Side-chain replacements in a minibinder against thioredoxin

The target was thioredoxin from Actinomycetota.

Target sequence: MREITDETFEAEVLQADKPVVIDFWAPWCGPCKAVEPVLADLAEQHAGRVEFTKLNIDENPIVASRYGVLAIPTAILFEGGEARETVVGARNRSHYERAWADWLSPLQPSR

Starting binder sequence: NPTGISEEENRRHFEEAMRFARLQARAMGLSQEVLRRYERMLRRNADDPLFVRQQAETSRHRYRRARARLRAAAAQ

Predicted structure:
Amino acid sequence: MREITDETFEAEVLQADKPVVIDFWAPWCGPCKAVEPVLADLAEQHAGRVEFTKLNIDENPIVASRYGVLAIPTAILFEGGEARETVVGARNRSHYERAWADWLSPLQPSR
Amino acid sequence: NPTGISEEENRRHFEEAMRFARLQARAMGLSQEVLRRYERMLRRNADDPLFVRQQAETSRHRYRRARARLRAAAAQ
């Protein structure tokens, strides 16, 4: 998953053409490491529709503060320049799929 | 109790998560709305003691990291 920084957030997330998920994490966070493969699998499954990224909160405190990230892991889906859905804590795959269904649903074609 | 976490212990973890969330919000200048949303989320998941403990632990650690960073900057 691509890294987002405080310096790249505006251009790569808020101004993105597609929805972007940011996984807020830190090296000291065991549960964050357990979630990373779950989010990586979702990233592969939904490649081209939703971009999955990560942000190290120890090195990039500004975005984490701006969006009220008080504990990690926390994953936020951004779309159209706005934070749309937040998942707090380490969750299983189906939890993320339900929270972000409106952006992840490849089986619900719009006609 | 398959988690080994008593109801009283779960309540203490909840209060610890909220304590460090409030400390972080004060340190970062975050609004009361951010805290209310976090508390609502935490209450919604209060019947999952492992989740609540995780919130307490990572919120505490995040606050301590942020405070250490602020102290290092002030000492320059």
């Amino acid at each position: 998953m691509r890294e987002i920084t405080d310096e790249t957030f505006e251009a790569e997330v808020l101004q993105a053409d597609k929805p972007v998920v940011i996984d807020f994490w830190a090296p000291w966070c065991g549960p964050c490491k357990a979630v990373e493969p779950v989010l990586a699998d979702l990233a592969e499954q939904h490649a081209g529709r939703v971009e999955f990224t990560k942000l190290n909160i120890d090195e990039n405190p500004i975005v984490a503060s701006r969006y009220g990230v008080l504990a990690i892991p926390t994953a936020i889906l951004f779309e159209g320049g706005e934070a749309r859905e937040t998942v707090v804590g380490a969750r299983n795959r189906s939890h993320y799929e339900r929270a972000w269904a409106d952006w992840l649903s490849p089986l619900q074609p719009s006609r | 109790n398959p988690t080994g976490i008593s109801e009283e212990e779960n309540r203490r973890h909840f209060e610890e998560a909220m304590r460090f969330a409030r400390l972080q919000a004060r340190a970062m200048g975050l609004s009361q709305e951010v805290l209310r949303r976090y508390e609502r989320m935490l209450r919604r998941n209060a019947d999952d003691p492992l989740f609540v403990r995780q919130q307490a632990e990572t919120s505490r650690h995040r606050y301590r990291r942020a405070r250490a960073r602020l102290r290092a900057a002030a000492a320059q």

All structures were computed, and each change in binding described here was predicted rather than measured.

1. A25→V/Q54→E, in binder helices 1 and 3, came out far ahead of the starting sequence in the prediction. A25 had only grazed target loop residue L70, whereas the larger valine packed against it. At binder position 54, glutamate kept the glutamine's contact with target P31 and added a hydrogen bond to the backbone of target A90, a role suited to a carboxylate, which readily accepts bonds from backbone amides. Either change could have contributed, and this variant did not separate them. It became the working design.

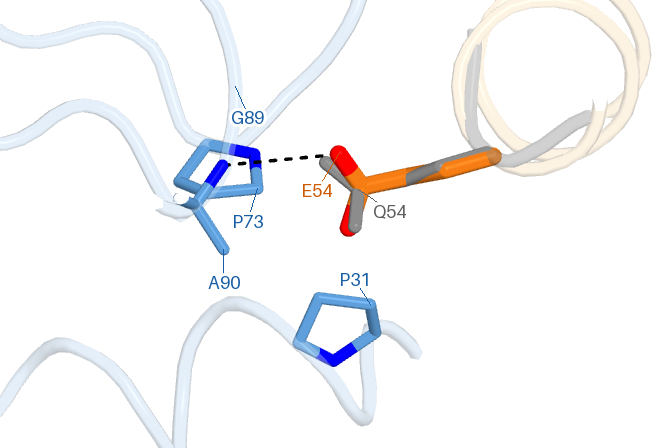
Q54→E beside target P31, P73, G89 and A90, with the old side chain in gray, the new one in orange and target residues in blue. The close-ups each come from a single predicted structure, whose polar contacts are dashed; only those that persist from model to model count as bonds in the text.

2. R22→E/R65→E sharply decreased predicted affinity relative to the working design and was not kept. Binder position 22, in helix 1, had no persistent contact with the target as either residue. R65, in helix 3, had formed a salt bridge with target D58, and glutamate put a negative charge beside that aspartate instead. Turning attraction into repulsion was the likeliest cause, although an indirect effect of R22→E could not be excluded.

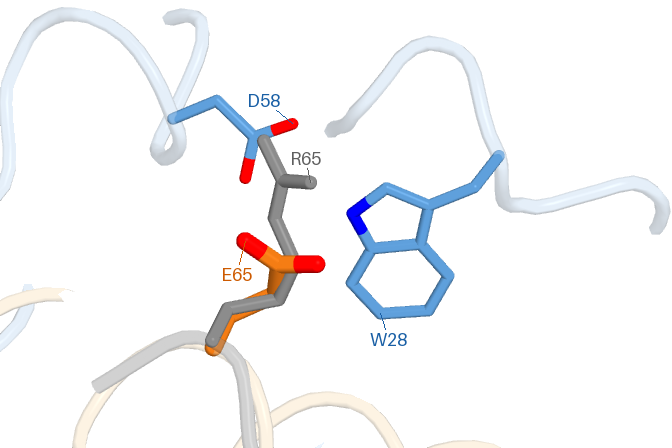
R65→E with target W28 and D58.

3. With R65→V alone, the variant came out behind in the prediction, and arginine was retained. The short, uncharged valine gave up the salt bridge and only brushed target W28 and D58. This suggested that the charge pair was useful in itself, since removing it was costly even with no opposing carboxylate introduced. Valine's modest preference for helices may have added to the cost.

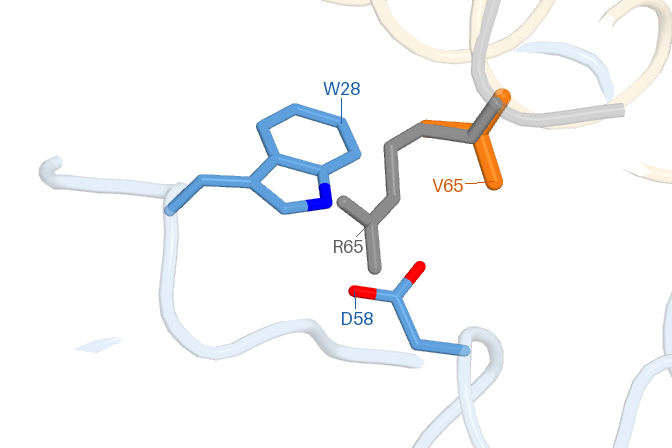
R65→V next to target W28 and D58.

4. N45→Y/R69→V fell far behind the working design in the prediction and was set aside. Binder N45, in helix 2, had hydrogen-bonded to target R91, while binder R69, in helix 3, had bonded to the backbone of target D58 and rested against target P61. The variant could not be placed reliably on the target, so its new contacts were unknown. Tyrosine may have been too bulky for the asparagine's role, and a valine side chain cannot donate a hydrogen bond, but the loss could not be assigned to either replacement.

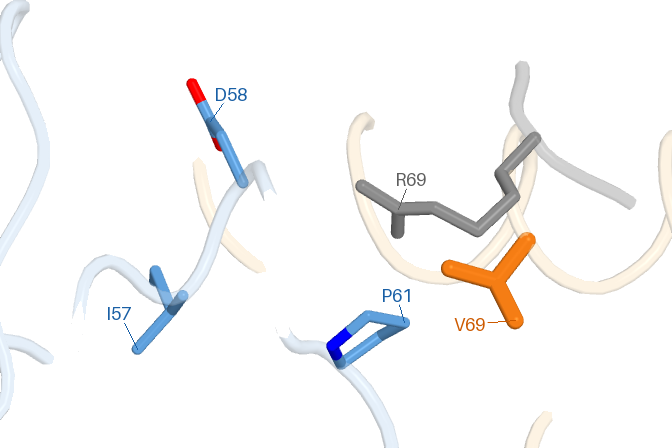
R69→V, overlaid on the working design's pose, with target I57, D58 and P61.

5. Predicted affinity decreased greatly with E54→M, and the working design was unchanged. The helix 3 glutamate had lain against target P31 while bonding to the backbone of target A90. Methionine offers a flexible, nonpolar chain but is a poor hydrogen-bond acceptor, so loss of the backbone bond was a reasonable explanation. No dependable bound arrangement was obtained to confirm it.

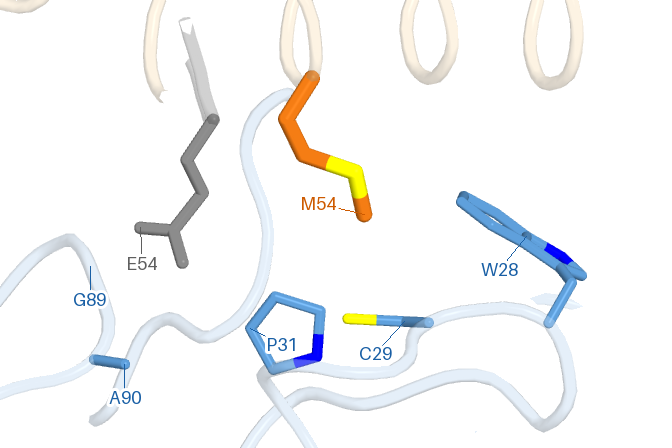
E54→M among target W28, C29, P31, G89 and A90.

6. E54→F, at the same binder position, also came out far behind in the prediction, with no well-defined placement on the target. A phenyl ring cannot reproduce the bond to target A90 and may have been too large for the space beside target P31. The results for a flexible and an aromatic hydrophobic residue together suggested that this site needed polar bonding as well as packing. E54 was kept.

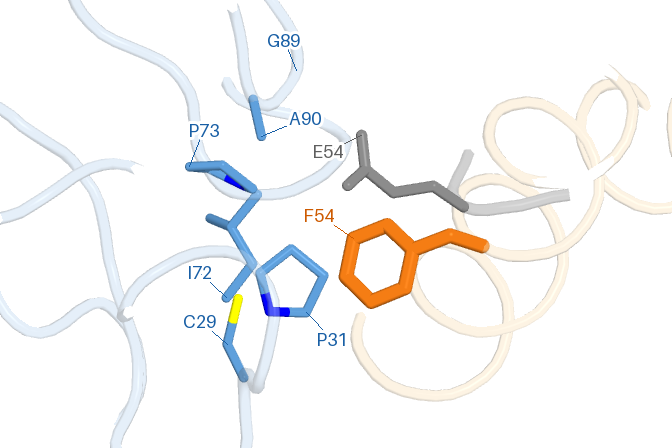
E54→F with target C29, P31, I72, P73, G89 and A90.

7. M28→R, in binder helix 1, produced a large decrease in predicted affinity and was not carried forward. Methionine had packed against S65 in a target helix. Arginine formed hydrogen bonds to that serine and to the backbone of target V69, but elsewhere binder T58 lost its packing against target I72, and binder R62 its packing against target L70. Accommodating the long, charged side chain may have disturbed the fit of helix 3, at a cost the new bonds did not repay.

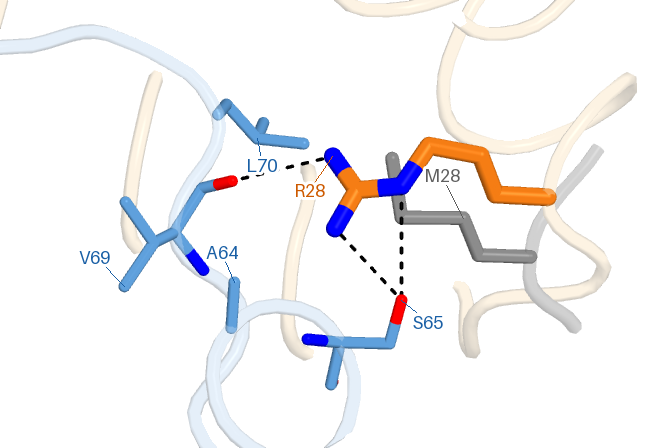
M28→R near target A64, S65, V69 and L70.

8. The helix 3 pair F51→D/Q55→I finished far behind in the prediction and was dropped. Binder F51 had covered target strand residue V88 and nearby R91, whereas binder Q55 had made only glancing contact with target A71, V88 and G89. The variant's position on the target was uncertain. Exchanging a broad aromatic surface for a small charged group beside a valine seemed the more probable cause, even with target R91 available as a charge partner, but Q55→I was not tested separately.

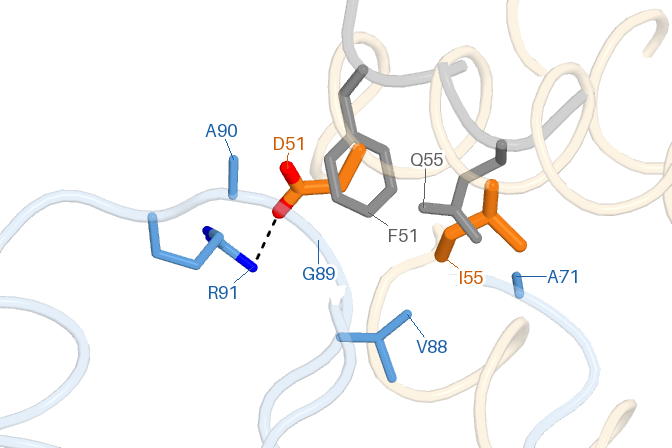
F51→D/Q55→I with target A71, V88, G89, A90 and R91.

9. Y38→V, in binder helix 2, decreased predicted affinity by a wide margin, so tyrosine stayed. Its side chain had packed against target L70, which binder Q24 and V25 also contacted. No trustworthy complex emerged for the variant. Valine is hydrophobic but much shorter than tyrosine, and it probably could not reach the leucine from this position.

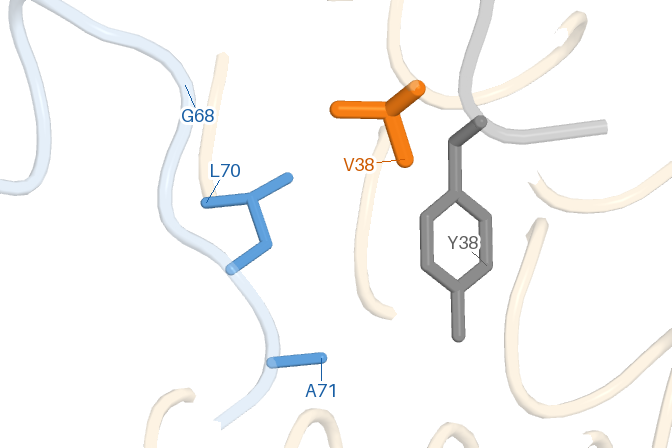
Y38→V beside target G68, L70 and A71.

10. V25→L left the variant far behind the working design in the prediction, and valine was retained. From helix 1, V25 had packed against target L70, but leucine held no lasting contact with the target despite its extra carbon. Shape therefore appeared to matter more than added hydrophobic bulk: the compact valine may have fitted a space in which the longer side chain could not settle.

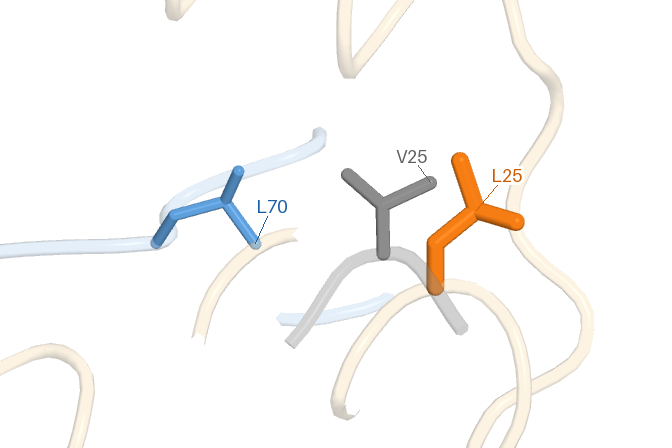
V25→L with target L70.

11. M41→I, in binder helix 2, increased predicted affinity, and this variant became the working design. Both methionine and isoleucine packed against target V88, so the contacts alone did not explain the gain. One possibility was that the branched, less flexible isoleucine gave up less freedom of motion on meeting the same nonpolar surface.

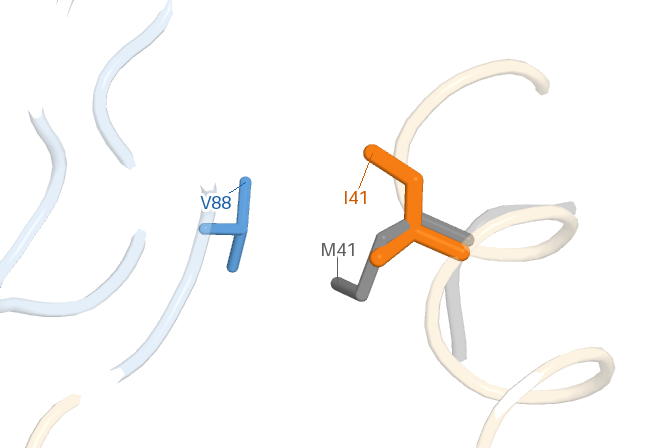
M41→I next to target V88.

12. R62→A, in binder helix 3, came out ahead in the prediction and was added to the working design. Arginine had packed against target I57 and L70 and hydrogen-bonded to the backbone of target V69. Alanine instead sat against target W28, and binder R69 also lost its bond to the backbone of target D58. The gain despite these losses suggested that the arginine's contacts had not offset the cost of confining it and stripping water from its charge. A small, helix-favoring residue may also have fitted more easily beside the tryptophan.

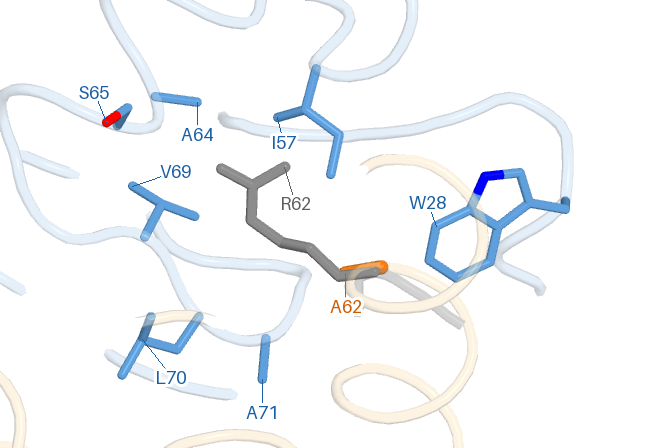
R62→A among target W28, I57, A64, S65, V69, L70 and A71.

13. After L30→D, in the loop between binder helices 1 and 2, predicted affinity decreased steeply, and the replacement was discarded. Leucine had lightly touched target S65, G68 and L70. Aspartate kept only a faint contact with that serine, and binder A62 no longer packed against target W28. These changes were small for so large an effect. A charge near the hydrophobic cluster around target L70 may have been unfavorable, or the leucine may have helped hold the binder's own helices in place.

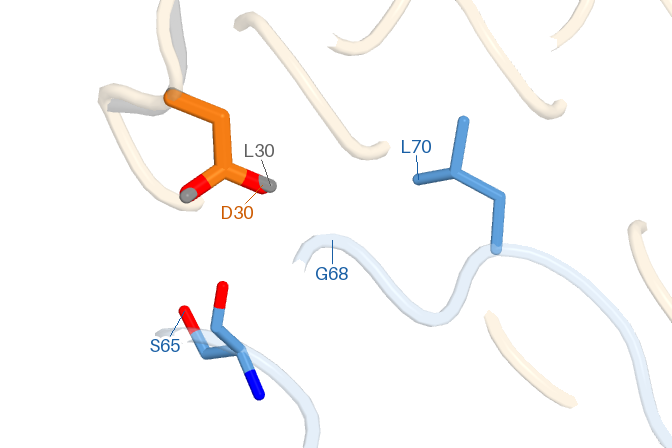
L30→D with target S65, G68 and L70.

14. T58→L/A62→K, both in helix 3, came out far behind in the prediction, and neither was kept. Binder T58 had packed against target W28 and I72 and bonded to the I72 backbone, while binder A62 had also met W28. The variant had no reliable binding geometry. Leucine lacks threonine's hydroxyl, and lysine returned a long, positive side chain to a site where alanine had been preferred to arginine. Crowding and a lost hydrogen bond were both plausible, but the two replacements' shares were unresolved.

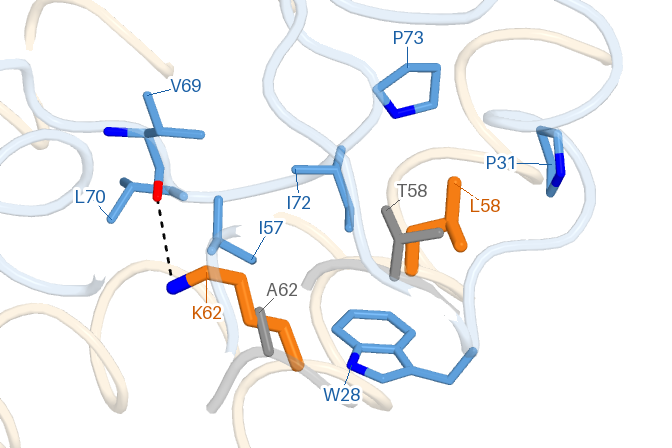
T58→L/A62→K with target W28, P31, I57, V69, L70, I72 and P73.

15. V25→A/M28→I, in helix 1, finished about level with the working design in the prediction and was not adopted. Alanine lost the valine's contact with target L70, while isoleucine packed against target S65 as methionine had. Elsewhere, binder V34 lost its packing against target L70, and binder S59 gained a hydrogen bond to that residue's backbone. These changes may have balanced out. V25 thus appeared dispensable in this combination, although neither replacement was shown to be neutral alone.

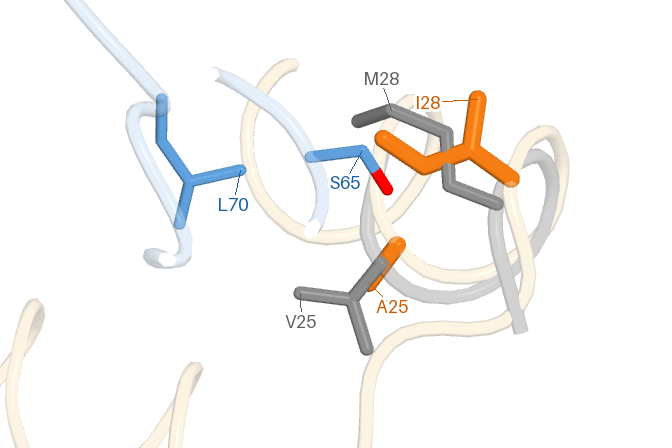
V25→A/M28→I beside target S65 and L70.

16. R69→H, in binder helix 3, decreased predicted affinity, leaving the working design as it was. By this stage the arginine no longer bonded to the backbone of target D58, but it still lay against P61 in a target helix. Histidine made no stable contact with the target. The shorter side chain probably lacked the reach to maintain that packing.

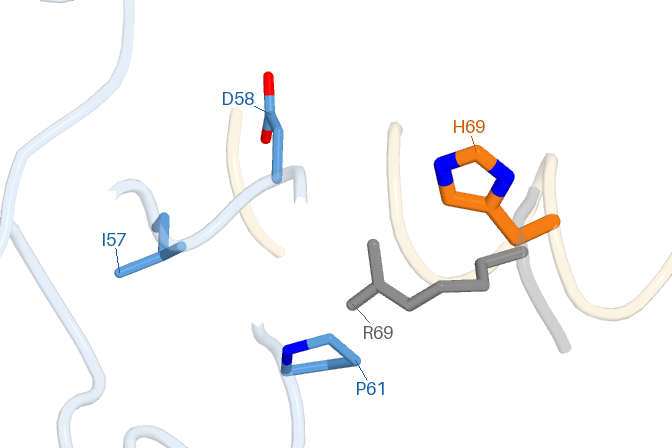
R69→H near target I57, D58 and P61.

The best design overall was variant 12, which carried A25→V/M41→I/Q54→E/R62→A. It came out far ahead of the starting sequence in the prediction, and its interface was modelled with confidence.

Final binder sequence: NPTGISEEENRRHFEEAMRFARLQVRAMGLSQEVLRRYERILRRNADDPLFVREQAETSRHAYRRARARLRAAAAQ

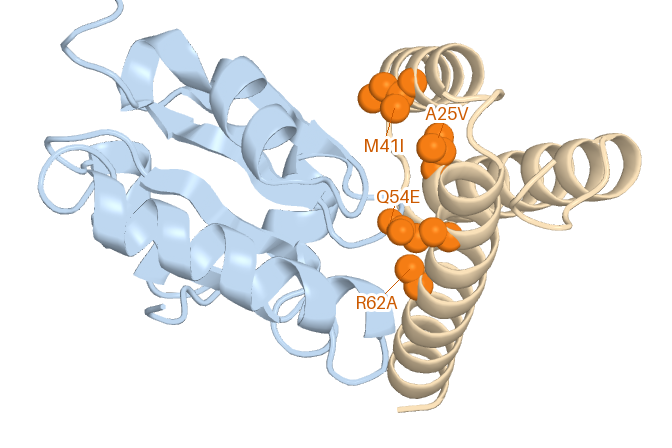
The whole final complex, with the target in pale blue, the binder in pale orange and side chains that differ from the start as orange spheres.

Taken together, the predictions favored a binder that surrounded target L70 and V88 with well-fitted, largely nonpolar side chains. Binder Q24, V25, V34 and Y38 gathered around L70, with Q24 also bonding to its backbone, and binder M28 packed against nearby target S65. This region favored a large aromatic residue at binder position 38, a compact one at 25, and uncharged, hydrophobic ones at 28 and 30. At target V88 and R91, the preferred binder had a branched isoleucine at 41, an aromatic ring at 51 and a hydrogen-bonding asparagine at 45, although the last two were varied only in pairs with other positions.

Along binder helix 3, the predictions favored a hydrogen-bond acceptor at 54 for the backbone of target A90, and retained threonine at 58, also varied only in a pair, for the backbone of target I72. Binder T58, H61 and a small residue at 62 covered target W28. A positive charge at binder position 65 paired with target D58, and a long arginine at 69 reached target P61. The predictions argued against a negative charge facing target D58, hydrophobic replacements for binder E54, charged residues at 28 or 30, extra length at 25 or 62, and shorter side chains at 38 or 69. Additional hydrogen bonds did not by themselves increase predicted affinity, which appeared to depend as much on the fit of the surrounding side chains.